# Reading a minibinder interface on a DUF5063 protein

A phenylalanine on one of the target's helices was the landmark of this site, with nonpolar side chains from the binder gathered around its ring. Beside it lay histidines and further hydrophobic residues, bordered by an acidic helix and an acidic loop. The target was a bacterial DUF5063 domain-containing protein, and its partner was an 88-residue minibinder. All structures and binding effects described here were computed, and none was measured.

Target sequence: MNRSQAIAAAEHFLATVWGEKLPSDEALLSALDRLVAAYHETPHGDATDAEIDAPRQDGPSLYKQVAERFPAYGYYPVADPTKSLDDALMTADAIDDLADLTLDMREVLWFAENVSIDDAHFAFRLHHFHWGQHARELAIFLCGRLWG

Starting binder sequence: GDELLEELEDEFERRVDAYGDGSPESIYLAFLELLEARLRKSRHYNLWVNIAYRTYLYIRDKAKDDPSKGVRAFKWILARIVREYKKD

Modelled complex:
């Protein structure tokens, strides 16, 4: 089997966010684009039959860690383009975006390392509704910071 | 723990059991009934319905002979859905 684009993108994202050096907004945006591109190239995985779950992660602790690392990030407005203008406006949170992406990508890599590449692909594609929305909203926020 | 998630997982399993045949279609319908009964007020309700359908397509194609894999896939997306719902 050839090298997994999903695993490479997840590794790159986590290294970008959690590496020794704080990423620039442009480096972070690039990492998000790689995740989204990898999704479209990733086959559906044939997960194992065994009841195997990744270790539970501490979401509130992770949120705090992200907030400390990215003190300039916070809430920003978003719109749900599938709703009427009266109902579309919502609030997003860049700290929450990074925390949720981190949770999902750590799970993907846990399956790659401890179970199989197919299980990692299964998790990556299955959870894209969650991490993919965060990635795209955060990307628009970063575009605003860079070029808005 | 996460009492809401555990409660909804238990209800989901009871709804799957009520259909009885473990088919991808029955698991999917059980999940849609859960969404409507418990999560209808979510700002993202239509997204959850769409993702449930896509998850159904996956388990139909990849897990049709393994009901536990199908139930697991829906429990995984349910955990994410509940996490997002709590932010509202």
């Amino acid at each position: 089997m050839n090298r997994s684009q999903a695993i490479a993108a997840a590794e790159h994202f986590l290294a970008t966010v959690w590496g020794e050096k704080l990423p620039s907004d442009e480096a972070l945006l690039s990492a998000l684009d790689r995740l989204v591109a990898a999704y479209h190239e990733t086959p559906h995985g044939d997960a194992t039959d065994a009841e195997i779950d990744a270790p539970r992660q501490d979401g509130p602790s992770l949120y705090k860690q992200v907030a400390e690392r990215f003190p300039a990030y916070g809430y920003y407005p978003v719109a749900d383009p599938t709703k009427s203008l009266d109902d579309a406006l919502m609030t997003a949170d860049a700290i929450d975006d990074l925390a949720d992406l981190t949770l999902d990508m750590r799970e993907v890599l846990w399956f790659a390392e401890n179970v199989s590449i197919d299980d990692a692909h299964f998790a990556f594609r299955l959870h894209h509704f969650h991490w993919g929305q965060h990635a795209r909203e955060l990307a628009i926020f970063l575009c605003g910071r860079l070029w808005g | 723990g996460d009492e809401l998630l555990e409660e909804l997982e238990d209800e989901f399993e009871r709804r799957v059991d009520a259909y009885g045949d473990g088919s991808p279609e029955s698991i999917y319908l059980a999940f849609l009934e859960l969404l409507e009964a418990r999560l209808r007020k979510s700002r993202h309700y239509n997204l959850w319905v769409n993702i449930a359908y896509r998850t159904y397509l996956y388990i139909r194609d990849k897990a049709k002979d393994d009901p536990s894999k199908g139930v697991r896939a829906f429990k995984w997306i349910l955990a994410r859905i509940v996490r997002e719902y709590k932010k509202d």

In the starting model, binder helices 3 and 4 met at that phenylalanine, target F129, and helix 4 presented lysines and arginines to the acidic regions. Each mutant was compared with the parent sequence, meaning the best design up to that point. Substitutions were carried forward only where stated.

## The helical face and its margins

For the substitution set Y58T and R80A, the predicted standing was far below that of the parent sequence. Binder Y58, on helix 3, had rested against target H44 and F122 and hydrogen-bonded to the backbone of G45. Binder R80, on helix 4, had formed salt bridges with target D104 and E107, hydrogen-bonded to H127, and lain against H127, F129 and H130. The mutant could not be placed reliably on the target. Both new side chains were much shorter, so lost reach was a plausible cause, but the pair did not show which mattered more.

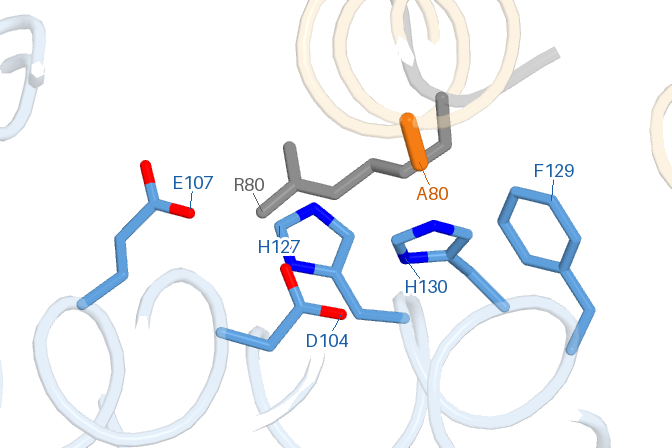
Binder substitution R80A, with the old side chain in gray, the new one in orange, and target D104, E107, H127, F129 and H130 in blue. Here and below, any dashes link polar atoms that lie close in one sampled model; only those that persist from model to model count as bonds in the text.

The binder bearing R43K was predicted to underperform the parent sequence. R43, in a binder loop, had leaned on target M90, and with lysine there the model gave no dependable arrangement of the complex. Since the charge was conserved, arginine's length or its flat guanidinium group may have suited the methionine better.

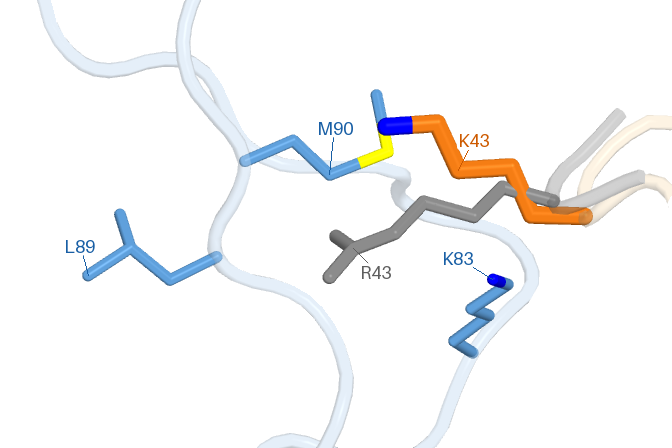
Binder substitution R43K beside target K83, L89 and M90.

T55L appeared highly beneficial to predicted binding, and this mutant became the parent sequence. On binder helix 3, threonine and leucine alike only grazed target L126. Elsewhere, binder R72 exchanged a backbone hydrogen bond to target I52 for one to A50. A nonpolar side chain may have been a better neighbor for L126 than a hydroxyl group, although the contacts did not explain so large a gain.

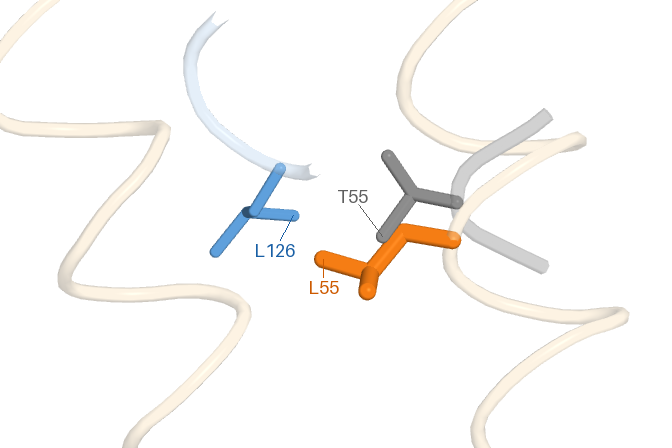
Binder substitution T55L beside target L126.

With D66N and R80K together, the mutant stood above the parent sequence in the predictions, and both substitutions were carried forward. In a binder loop, D66 had placed a negative charge near target D49, whereas neutral N66 merely brushed that residue. Binder K80 kept the salt bridges to target D104 and E107 and the surrounding packing, but lacked the hydrogen bond to H127. Binder W76 moved its hydrogen bond from target D53 to E107, and binder R83 lost a salt bridge to target D104. Relief of charge repulsion was a reasonable explanation, but neither substitution was tested alone.

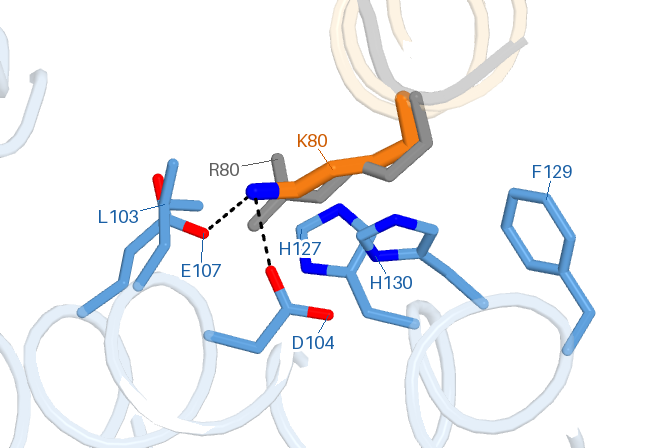
Binder substitution R80K among target L103, D104, E107, H127, F129 and H130.

The binder bearing the reversion L55T was predicted to fall far short of the parent sequence. In that parent, L55 sat against target L126, while the restored threonine hardly reached it. Binder W76 also lost its contacts with target E107. Leucine was thus favored in both backgrounds, plausibly because it extended the nonpolar surface facing the target helix.

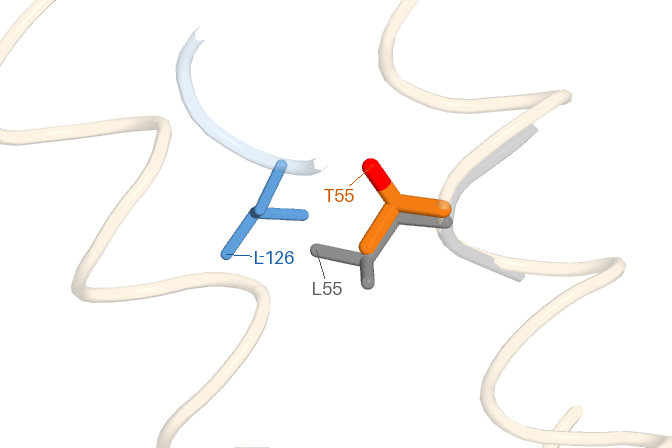
Binder substitution L55T beside target L126.

Together, W76R and K87R appeared highly detrimental to predicted binding. On binder helix 4, W76 had hydrogen-bonded to target E107 and nestled among F111, F122, A123, L126 and H127. Binder K87, near the end of that helix, had paired with target D96 and D100. The mutant's position on the target was uncertain, so the loss could not be traced to either substitution.

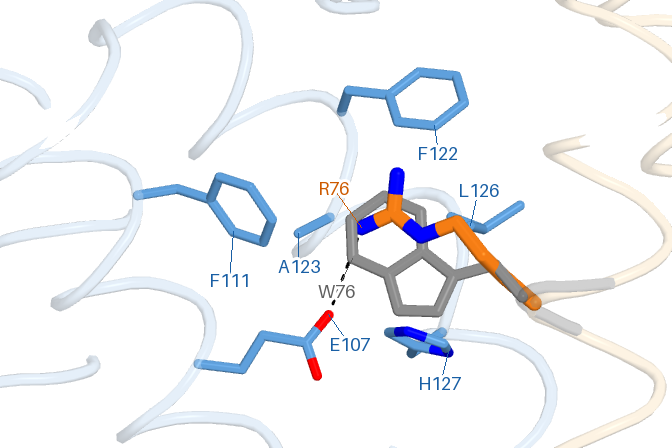
Binder substitution W76R among target E107, F111, F122, A123, L126 and H127.

## From the acidic loop to the histidines

For K69L, the computed standing was far below that of the parent sequence. Near the start of binder helix 4, K69 had formed salt bridges with target D46 and D49 and a hydrogen bond to the backbone of A47. Leucine made only glancing contact with target A47 and T48. An ammonium group suits a loop rich in carboxylates and backbone carbonyls, and its removal probably outweighed gains elsewhere, such as a salt bridge between binder R83 and target D96.

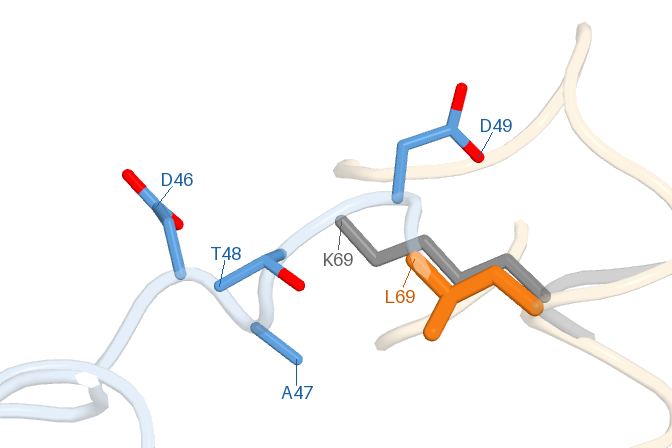
Binder substitution K69L beside target D46, A47, T48 and D49.

The binder bearing I77V underperformed the parent sequence in the predictions. At this helix 4 position, both side chains lay against target L126 and F129, so the contacts offered no direct explanation. Valine is one carbon smaller and may have filled the hydrophobic space less completely.

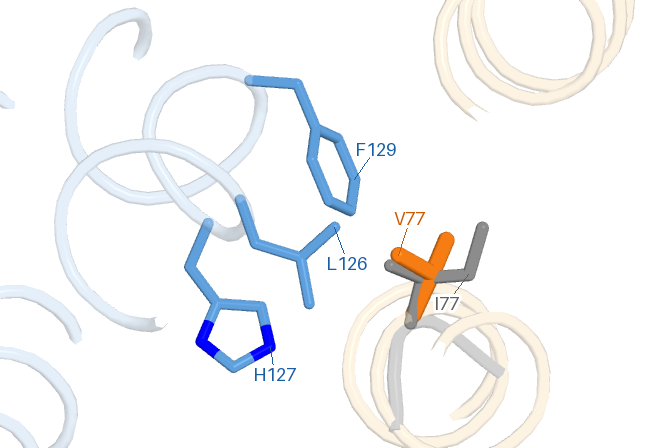
Binder substitution I77V beside target L126, H127 and F129.

E84Y appeared strongly detrimental to modelled binding. Binder E84, on helix 4, had hydrogen-bonded to target H130 and H134, despite lying near the like charges of D96 and D100. The tyrosine mutant yielded no trustworthy model of the complex. Any relief from repulsion was presumably outweighed by disturbing the histidine contacts or by having to accommodate a bulky ring.

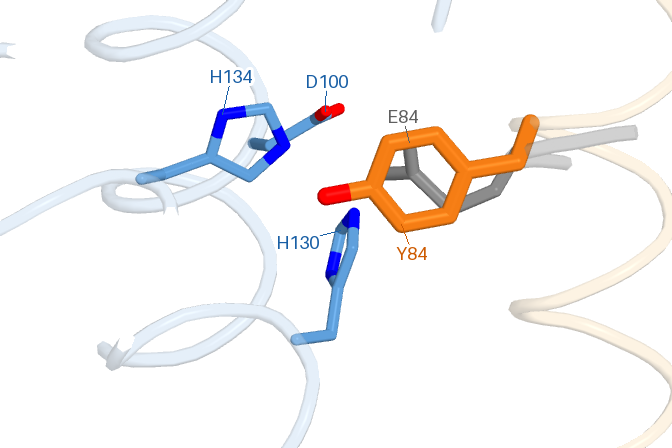
Binder substitution E84Y beside target D100, H130 and H134.

The substitution set L47F and E84D ranked far behind the parent sequence in predicted binding. Binder L47, on helix 3, had only skimmed target F129 and Q133, while binder E84 had engaged the histidines. No clear binding geometry emerged for the mutant. Aspartate kept the charge but may have been too short to reach target H130 and H134, or phenylalanine may have crowded the interface.

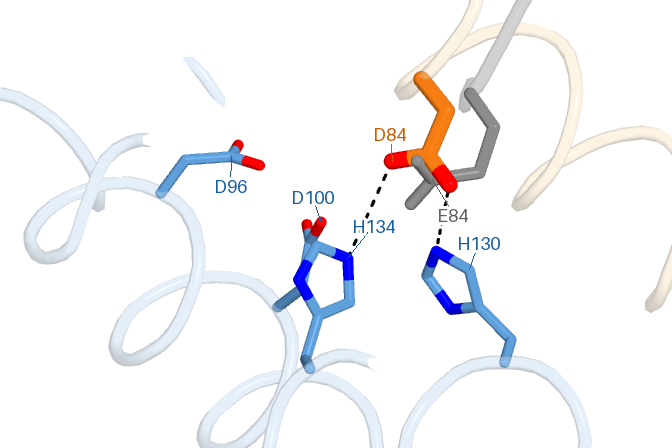
Binder substitution E84D among target D96, D100, H130 and H134.

## Along the target loop beside F122

The binder bearing Y58T alone was predicted to underperform the parent sequence. Tyrosine had lain against target F122, which threonine scarcely reached. Binder I59 moved onto F122 and binder K62 gained a salt bridge to target D46, apparently without making up for the missing ring. The loss was smaller than when Y58T accompanied R80A, suggesting that R80A had added to that earlier decline, although the parent sequences differed.

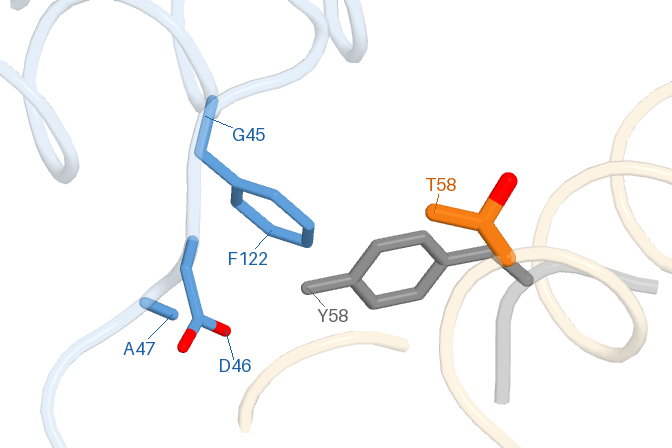
Binder substitution Y58T beside target G45, D46, A47 and F122.

K69I appeared highly detrimental to computed binding. Isoleucine still rested against target D49, but it could form neither the salt bridges to D46 and D49 nor the hydrogen bond to the A47 backbone. Taken with K69L, this suggested that nonpolar contact could not replace lysine's polar interactions with the loop.

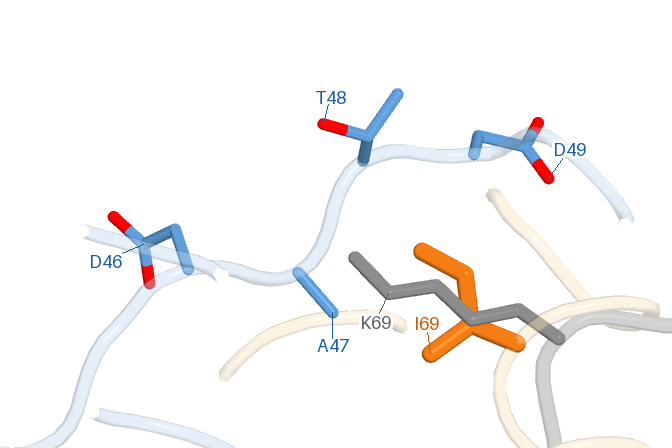
Binder substitution K69I beside target D46, A47, T48 and D49.

For K69H combined with K80R, the predicted standing was far below that of the parent sequence. Binder H69, shorter than lysine and usually uncharged, only brushed target A47 and T48. Binder R80 kept the salt bridges of its position and recovered the hydrogen bond to target H127, while binder W48 lost its packing against target F129. The other position 69 mutants made K69H the likelier cause, though it was not isolated here.

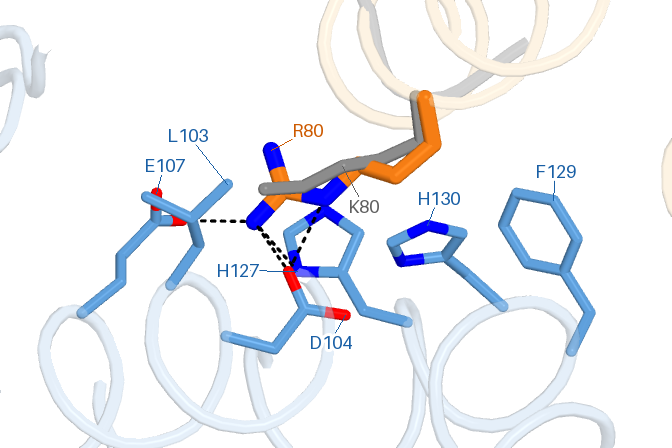
Binder substitution K80R among target L103, D104, E107, H127, F129 and H130.

The binder bearing R72L was predicted to underperform the parent sequence by a wide margin. From helix 4, R72 had stretched along target E51 and hydrogen-bonded to the backbone of I52. Leucine retained only a faint contact with E51. As at binder position 69, the loop seemed to favor a long, positively charged hydrogen-bond donor.

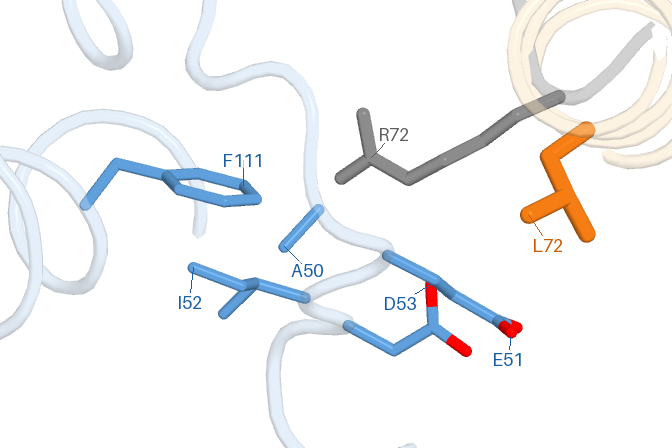
Binder substitution R72L beside target A50, E51, I52, D53 and F111.

## The aromatic patch and its rim

W76R on its own appeared roughly inconsequential for predicted binding. Arginine replaced tryptophan's hydrogen bond to target E107 with a salt bridge and still lay against F111, F122 and L126, though no longer against A123 or H127. The charge pairing may have offset the reduced packing. Because the earlier W76R and K87R mutant had the same parent sequence, its large loss pointed to K87R or to the combination.

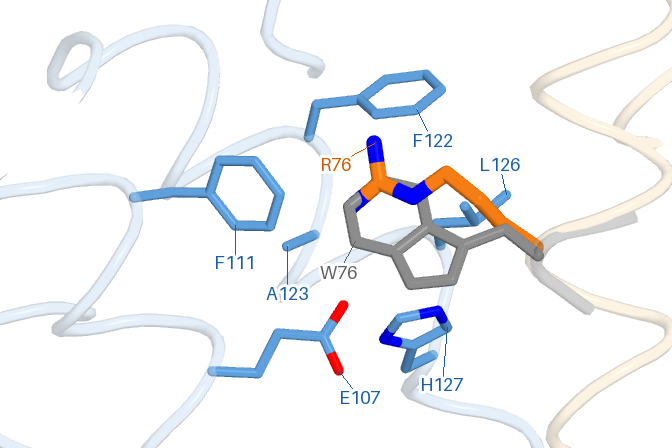
Binder substitution W76R among target E107, F111, F122, A123, L126 and H127.

The substitution set R40P and I51A stood about level with the parent sequence in the predictions. Binder position 40, in a loop, had no persistent contact with the target in either form. On helix 3, alanine still met target F129 as I51 had, and binder R43 gained a salt bridge to target E137. Position 51 therefore seemed to tolerate a small side chain, although opposing effects could have cancelled.

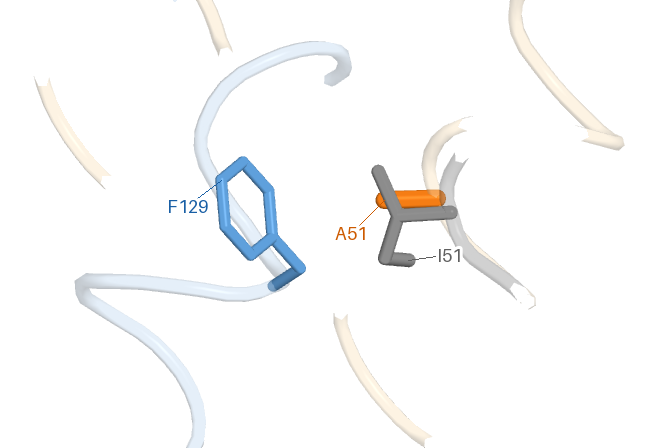
Binder substitution I51A beside target F129.

The binder bearing A73I was predicted to outperform the parent sequence by a wide margin, and it became the new parent. On helix 4, alanine had hardly reached target L126, whereas isoleucine settled against F122. New salt bridges joined binder E9 to target R56 and binder R72 to target E51, and binder S68 gained a hydrogen bond to E51. Binder W76 lost its contacts with target E107 and A123. The larger side chain probably filled spare room beside F122 and may have adjusted how the binder met the loop.

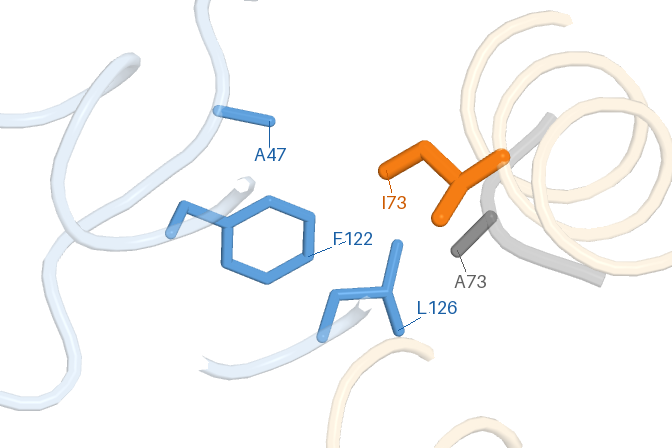
Binder substitution A73I beside target A47, F122 and L126.

Together, E6R and S68R appeared to make little difference to predicted binding. On binder helix 1, E6 had only grazed target R56, and R6 found no lasting partner. On helix 4, the hydrogen bond from S68 to target E51 gave way to a salt bridge from R68. Exchanging one polar contact for another may have brought little net benefit.

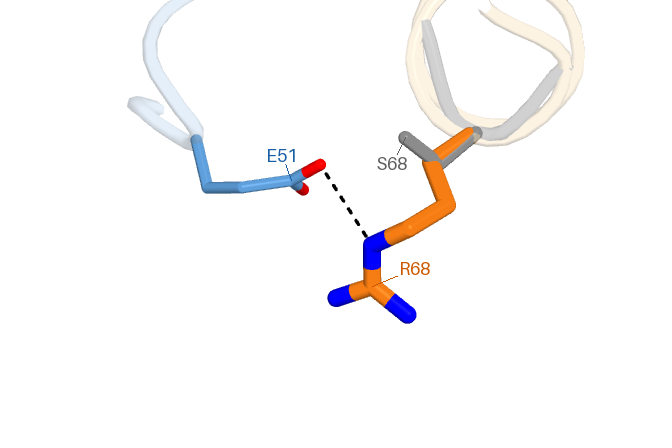
Binder substitution S68R beside target E51.

## The interface as a whole

The best design overall carried T55L, D66N, A73I and R80K. It ranked far above the starting binder in predicted binding, and its interface was modelled with confidence.

Final binder sequence: GDELLEELEDEFERRVDAYGDGSPESIYLAFLELLEARLRKSRHYNLWVNIAYRLYLYIRDKAKDNPSKGVRIFKWILAKIVREYKKD

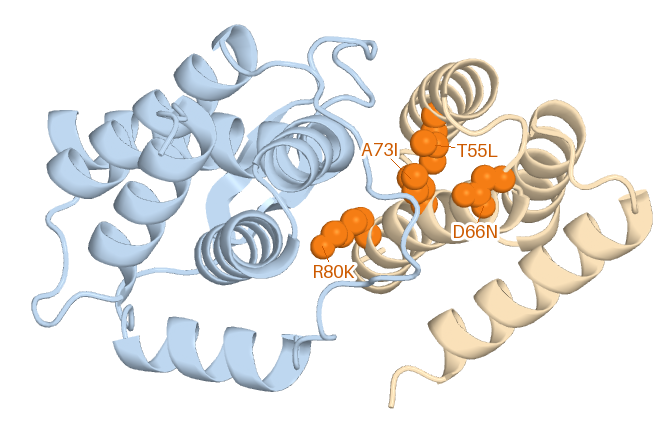
The whole final complex, with the target in pale blue, the binder in pale orange, and the side chains that differ from the start as orange spheres.

The predictions favored a well-filled nonpolar center against target F122, L126 and F129. On the binder, this meant isoleucine at 73 and 77, leucine at 55 and tyrosine at 58, and the smaller side chain tried at each ranked lower. Bulk seemed less important at 51, and position 76 accepted either tryptophan or arginine.

Around that center, the predictions favored long basic side chains facing the target's acids. Binder K69 and R72 held the acidic loop, while K80, R83 and K87 faced the acidic helix. Lysine at 80 and neutral asparagine at 66 were supported only as a pair. Glutamate at 84 suited target H130 and H134 despite the nearby aspartates, and arginine was preferred to lysine at 43, beside target M90.

The substitutions to avoid, by the same predictions, were nonpolar residues at binder positions 69 and 72, threonine at 55 or 58, and tyrosine at 84. R80A, K69H, K87R, L47F and E84D also warranted caution, although each was seen only alongside another substitution.